Tuning a nanobody against a glycoside hydrolase family 13 N-terminal domain-containing protein

The target is a glycoside hydrolase family 13 N-terminal domain-containing protein from Desulfobulbaceae, possibly just one domain of it: MKRVFCLCVGVTLLSGCASHSCRVEGGTLTLLLDRPGAAQVALAISLDRFTPRPAHRTSDAWAVSVPAGASFRYFYLVDNQVFLPDCRLREQDDFGAWNCVYEPEL

The starting nanobody, numbered sequentially along its chain: QVQLVQSGGGLVQAGGSLRLSCAASVRIDDLLSMGWYRQAPGKQRELVADIFIGGLINYADSGKGRFTISRDNAKNTVYLQMNRLKPEDTAVYYCHARTLERRNTRAWGQGTQVTVSS

All structures and binding effects here are model predictions, and experiments might show something different.

What happens when the nanobody's phenylalanine 52 goes to leucine and arginine 103 to glycine? Predicted affinity is far lower. In CDR2, Phe52 rests against the target's Pro52, Leu77 and Asn80. In CDR3, Arg103 lies along the target's Phe75 and Val82, forms a salt bridge with Asp93 and hydrogen-bonds to Asn99. Stripping away a ring and a long charged side chain probably costs both fit and polar bonding, and the variant cannot be placed reliably.

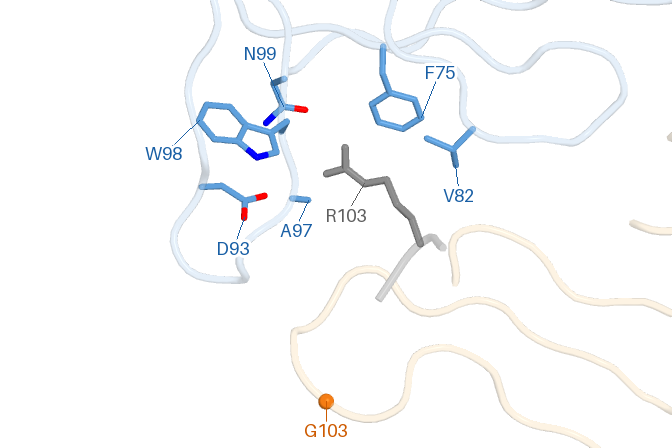
Arginine 103 to glycine, overlaid on the earlier pose near the target's Phe75, Asp93 and Asn99, with the old side chain gray, the new one orange and the target blue. Dashes in these pictures mark polar contacts in a single prediction; the text counts only contacts that most of the models share.

How does the starting design take leucine 100 to isoleucine with arginine 103 to proline? The pair is predicted to weaken binding greatly. The nanobody's Leu100, in CDR3, nestles against the target's Phe50 and Phe75. Isoleucine branches closer to the backbone, while proline restricts the loop and has none of arginine's polar reach. Either could explain why the pose becomes uncertain.

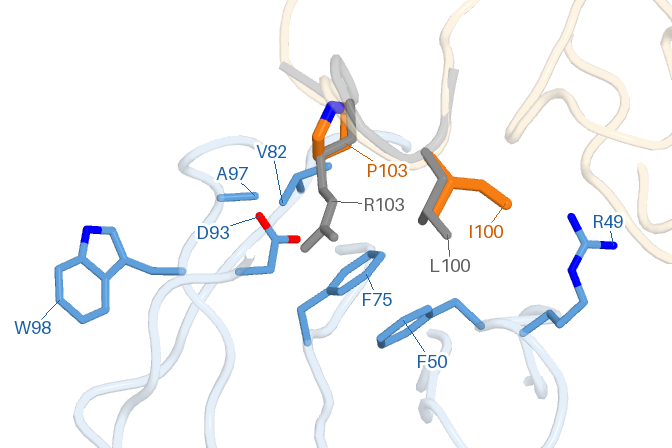
Leucine 100 to isoleucine and arginine 103 to proline, overlaid near the target's Phe50, Phe75 and Asp93.

What about arginine 102 to glycine and arginine 106 to leucine, both in CDR3? Predicted affinity is lower. The nanobody's Arg102 only grazes the target's Phe95, and Arg106 only grazes Asn80 and Gln81. Such light contacts do not explain the loss, and the variant offers no dependable pose to inspect.

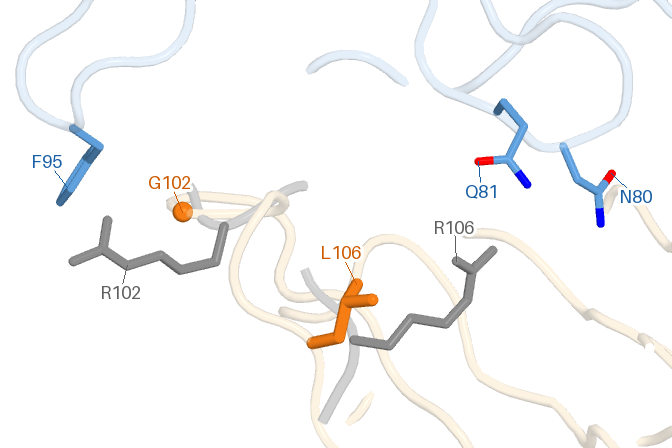
Arginine 102 to glycine and arginine 106 to leucine, overlaid near the target's Asn80, Gln81 and Phe95.

Where do aspartate 50 to leucine and leucine 100 to phenylalanine lead? They are predicted to weaken binding sharply, leaving the pose unresolved. The nanobody's Asp50, in CDR2, hydrogen-bonds to the target's Asn80, which a leucine side chain cannot do. A rigid ring at 100 may also fit poorly beside the target's Phe50 and Phe75.

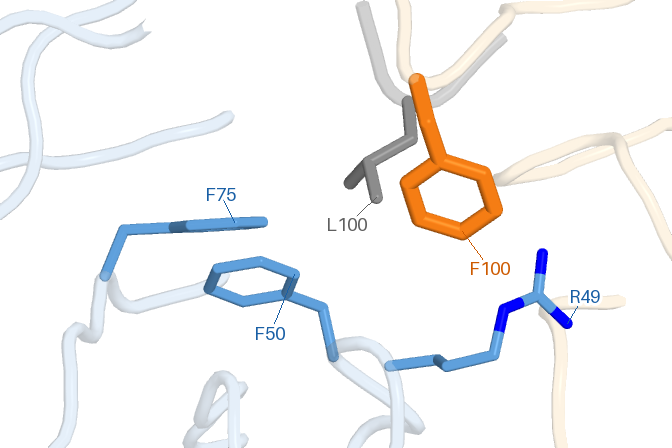
Leucine 100 to phenylalanine, overlaid near the target's Arg49, Phe50 and Phe75.

How does CDR2 respond to isoleucine 53 to serine and glycine 54 to leucine? Predicted affinity falls a long way. The nanobody's Ile53 leans on the target's Pro52, and Gly54 just brushes Thr51. Serine offers less nonpolar surface, and leucine may crowd a turn that suits glycine, though no trustworthy pose emerges to confirm either idea.

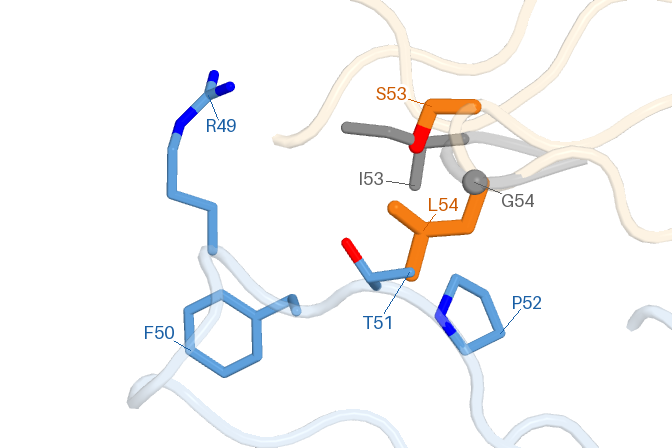
Isoleucine 53 to serine and glycine 54 to leucine, overlaid near the target's Thr51 and Pro52.

What comes of leucine 56 to phenylalanine and leucine 100 to arginine? This round is predicted to weaken binding, and its placement is uncertain. The nanobody's Leu56, in CDR2, only skims the target's Ala42, Pro52 and Pro54. Arginine at 100 would bring a charge to a spot where leucine meets aromatic rings, a plausible mismatch.

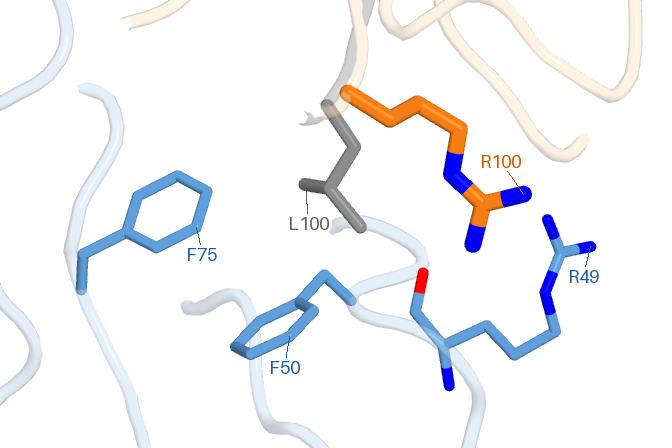
Leucine 100 to arginine, overlaid near the target's Arg49, Phe50 and Phe75.

And if leucine 56 goes to valine alongside arginine 103 to proline? Predicted affinity is much lower. Valine shortens a side chain that hardly reaches the target. Proline, which cannot keep arginine's bonds to the target's Asp93 and Asn99, is the likelier reason no clear pose appears, but it is never tested alone.

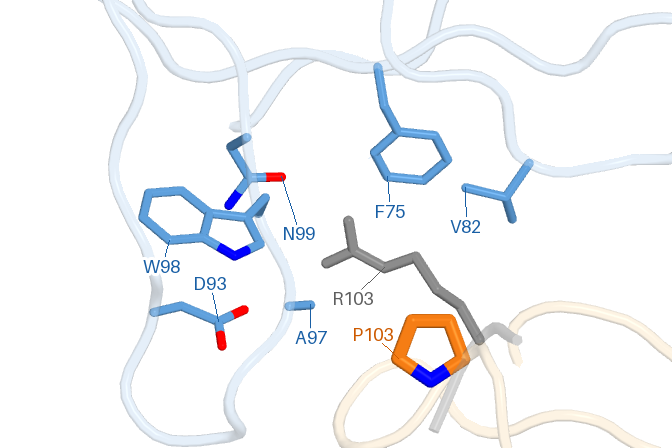
Arginine 103 to proline, overlaid near the target's Val82, Asp93 and Asn99.

What do isoleucine 53 to phenylalanine and arginine 103 to threonine do together? They are predicted to weaken binding substantially. The ring adds bulk next to the target's Pro52. Threonine is polar, but probably too short to lie along the target's Phe75 and Val82 and still reach Asp93. The new contacts cannot be read with confidence.

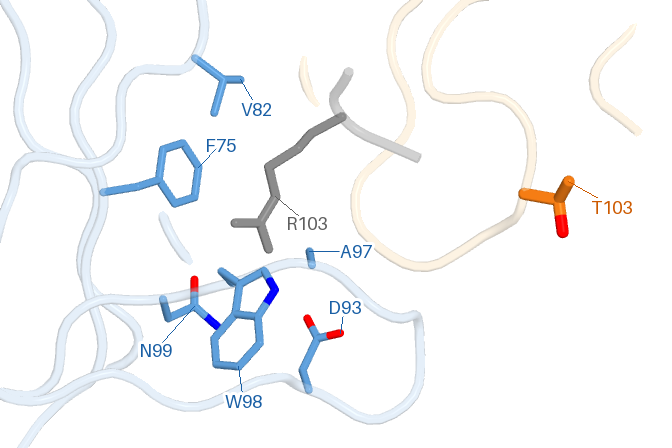
Arginine 103 to threonine, overlaid near the target's Phe75, Val82 and Asp93.

How do leucine 100 to phenylalanine and glutamate 101 to methionine fare? Predicted affinity drops steeply, with no settled pose. The nanobody's Glu101, in CDR3, sits against the target's Phe95. Methionine would seem a natural neighbor for that ring, so the old contacts give no obvious explanation, although the bulkier residue at 100 could be responsible.

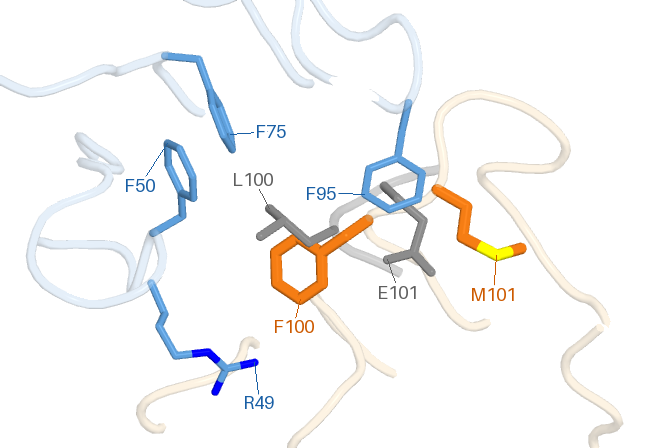
Leucine 100 to phenylalanine and glutamate 101 to methionine, overlaid near the target's Phe50, Phe75 and Phe95.

What if isoleucine 53 to leucine accompanies leucine 100 to phenylalanine? Again the changes are predicted to weaken binding greatly, and the placement is unreliable. The swap beside the target's Pro52 is mild, so suspicion falls on the nanobody's Phe100, now unsuccessful with three different partners. The spot by the target's Phe50 and Phe75 may need leucine's particular shape.

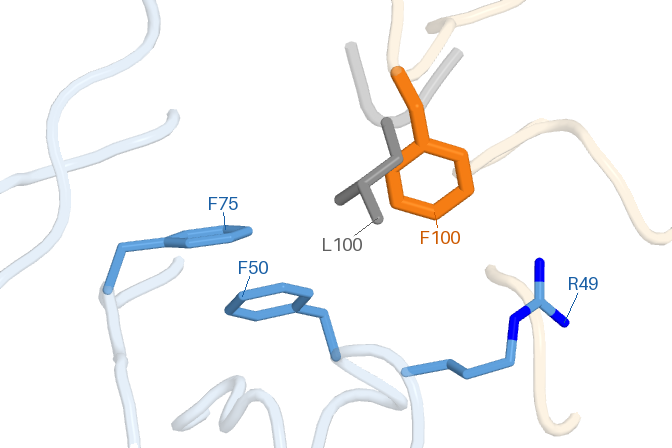
Leucine 100 to phenylalanine, overlaid beside the target's Phe50 and Phe75.

Next, what follows from isoleucine 53 to threonine with glutamate 101 to methionine? Predicted affinity is far lower. Threonine puts a hydroxyl near the target's Pro52, and methionine removes a charge near Phe95. Neither position forms a salt bridge in the starting design, and with the pose in doubt, the contacts leave so large a loss unexplained.

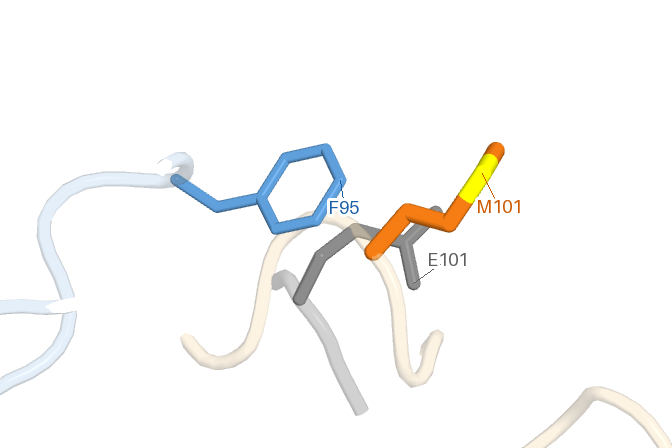
Glutamate 101 to methionine, overlaid near the target's Phe95.

How does the design handle asparagine 58 to isoleucine and arginine 103 to phenylalanine? These are predicted to weaken binding markedly. The nanobody's Asn58, in CDR2, touches and hydrogen-bonds to the target's Gln40 and Asn80. Both replacements are nonpolar, so they probably leave polar partners unsatisfied, and no convincing pose results. The starting sequence remains the best design so far.

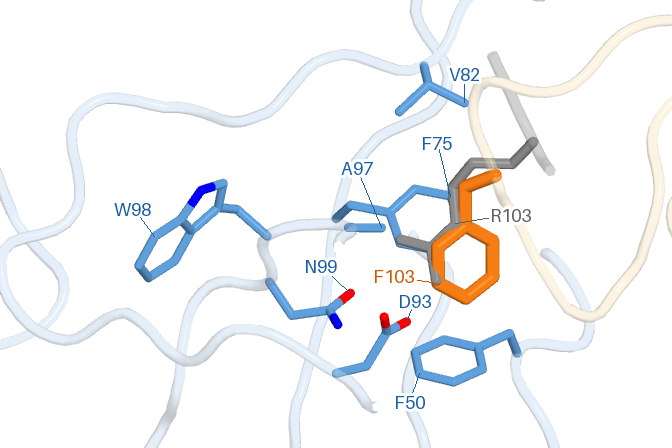
Arginine 103 to phenylalanine, near the target's Phe75, Asp93 and Asn99.

What is the effect of leucine 32 to phenylalanine in CDR1 and asparagine 104 to aspartate in CDR3? Predicted affinity is far higher. The nanobody's Leu32 scarcely reaches the target's Phe50, whereas Phe32 settles against Pro52, Phe75 and Leu77, apparently filling a hydrophobic patch. Asp104 also sits more closely against the target's Val82 than asparagine does. The ring is an appealing explanation, but the changes arrive together, and both carry forward in the new best design so far.

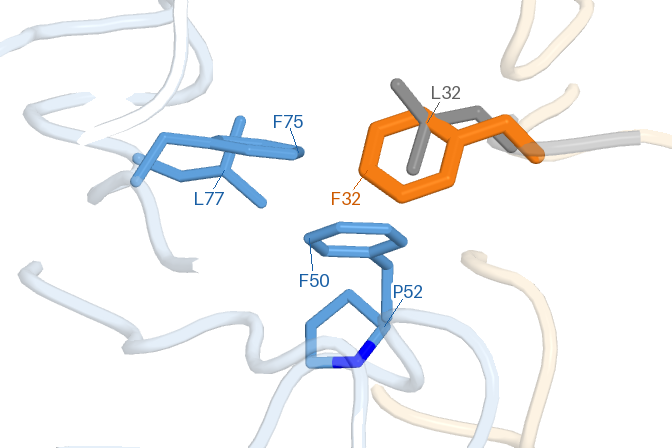
Leucine 32 to phenylalanine, near the target's Phe50, Pro52, Phe75 and Leu77.

On that design, what do glycine 54 to tyrosine and arginine 98 to leucine bring? They are predicted to weaken binding heavily and are dropped. The nanobody's Arg98, in CDR3, hydrogen-bonds to the backbone of the target's Asn80, a bond leucine cannot supply. Tyrosine, like leucine earlier, may be too bulky at 54 near the target's Thr51, though the pose is too uncertain to tell.

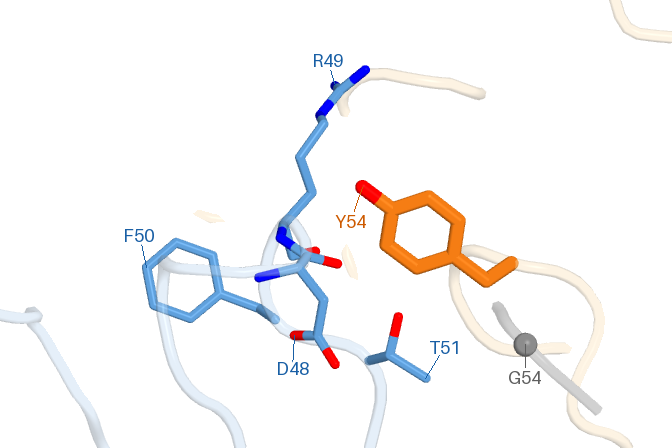
Glycine 54 to tyrosine, near the target's Arg49, Phe50 and Thr51.

What about isoleucine 53 to arginine with asparagine 58 to glycine? The pair is predicted to strengthen binding, and both join the best design so far. By now the nanobody's Ile53 only brushes the target's Phe50, Thr51 and Pro52. Arg53 lies against Thr51 and hydrogen-bonds to the backbone of the target's Arg49, which may outweigh having like charges close together. Gly58 gives up asparagine's side-chain contacts with the target's Gln40 and Asn80 but bonds to Asn80 through its own backbone. Neither change can claim the gain alone.

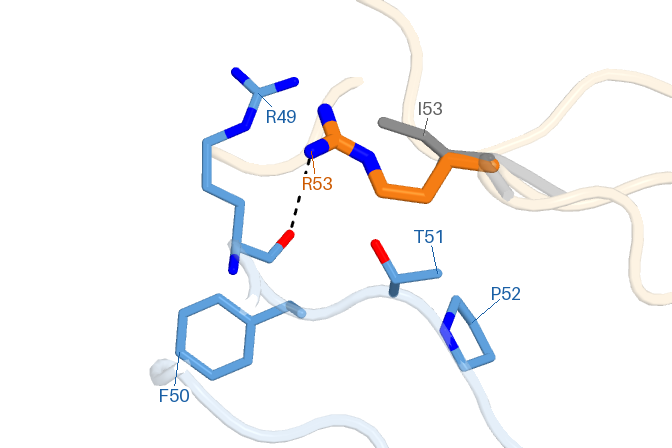
Isoleucine 53 to arginine, near the target's Arg49, Thr51 and Pro52.

From there, how do phenylalanine 52 to leucine and arginine 106 to phenylalanine play out? Predicted affinity is much lower, and neither is kept. The nanobody's Arg106 still only skims the target's Asn80 and Gln81, while Phe52 spans Pro52, Leu77 and Asn80. Leucine may be too small to cover that surface; as in the first round, the variant carrying it has no reliable pose.

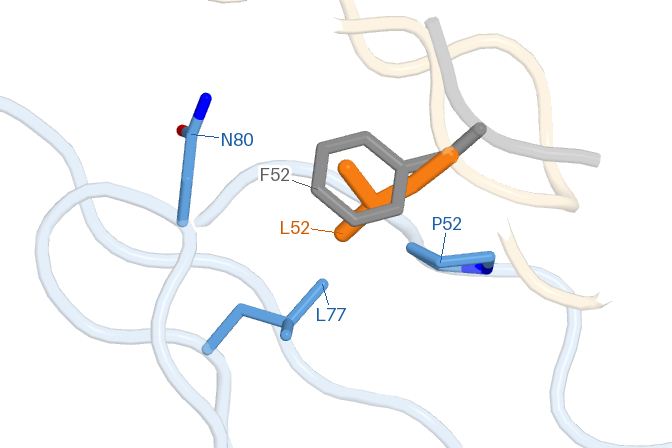
Phenylalanine 52 to leucine, overlaid near the target's Pro52, Leu77 and Asn80.

What happens with phenylalanine 32 to leucine and arginine 103 to lysine? They are predicted to weaken binding sharply, leaving the placement doubtful. The nanobody loses its ring against the target's Pro52, Phe75 and Leu77. Arg103 here lies along the target's Phe75 and Val82 and hydrogen-bonds to Asn99 and the Trp98 backbone. Lysine keeps the charge but may not reproduce those bonds.

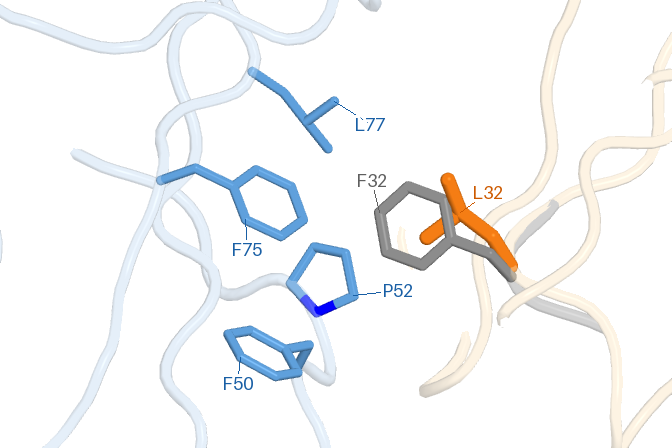
Phenylalanine 32 to leucine, overlaid near the target's Pro52, Phe75 and Leu77.

The best design overall carries Phe32, Arg53, Gly58 and Asp104, with a confidently modelled interface and far higher predicted affinity than the start: QVQLVQSGGGLVQAGGSLRLSCAASVRIDDLFSMGWYRQAPGKQRELVADIFRGGLIGYADSGKGRFTISRDNAKNTVYLQMNRLKPEDTAVYYCHARTLERRDTRAWGQGTQVTVSS

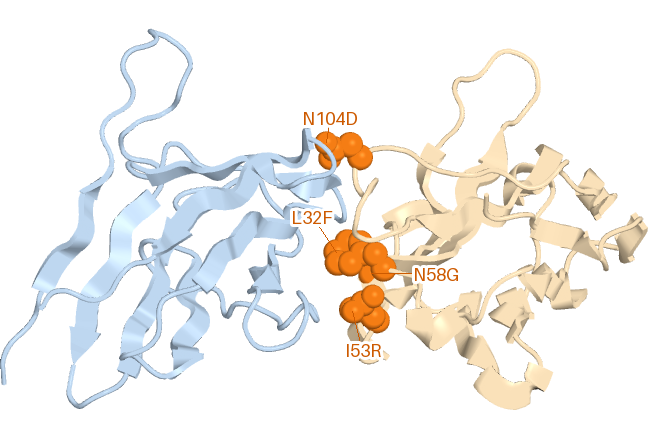
The final complex, with the target pale blue, the nanobody pale orange and side chains that differ from the start as orange spheres.

For this target, the predictions favor nonpolar contact ringed by hydrogen bonds. Phenylalanines at nanobody positions 32 and 52 share the target's Pro52 and Leu77, Leu56 meets Pro52 and Pro54, Leu100 meets Phe50, and Glu101 meets Phe95. The target's Asn80 is the polar hub, bonded by the nanobody's Asp50, Gly58 backbone and Arg98, while framework Leu47 rests against it and Tyr37 bonds to the neighboring Gln81. Arginine suits 53, where it reaches the target's backbone, and 103, where it combines a long stem with a hydrogen-bonding tip.

The predictions discourage replacing Arg103 or Leu100, shrinking either phenylalanine, adding bulk at 54, and putting greasy side chains at 50, 58, 98 or 101. Because every round pairs two changes, these are patterns across variants rather than proof about any single position.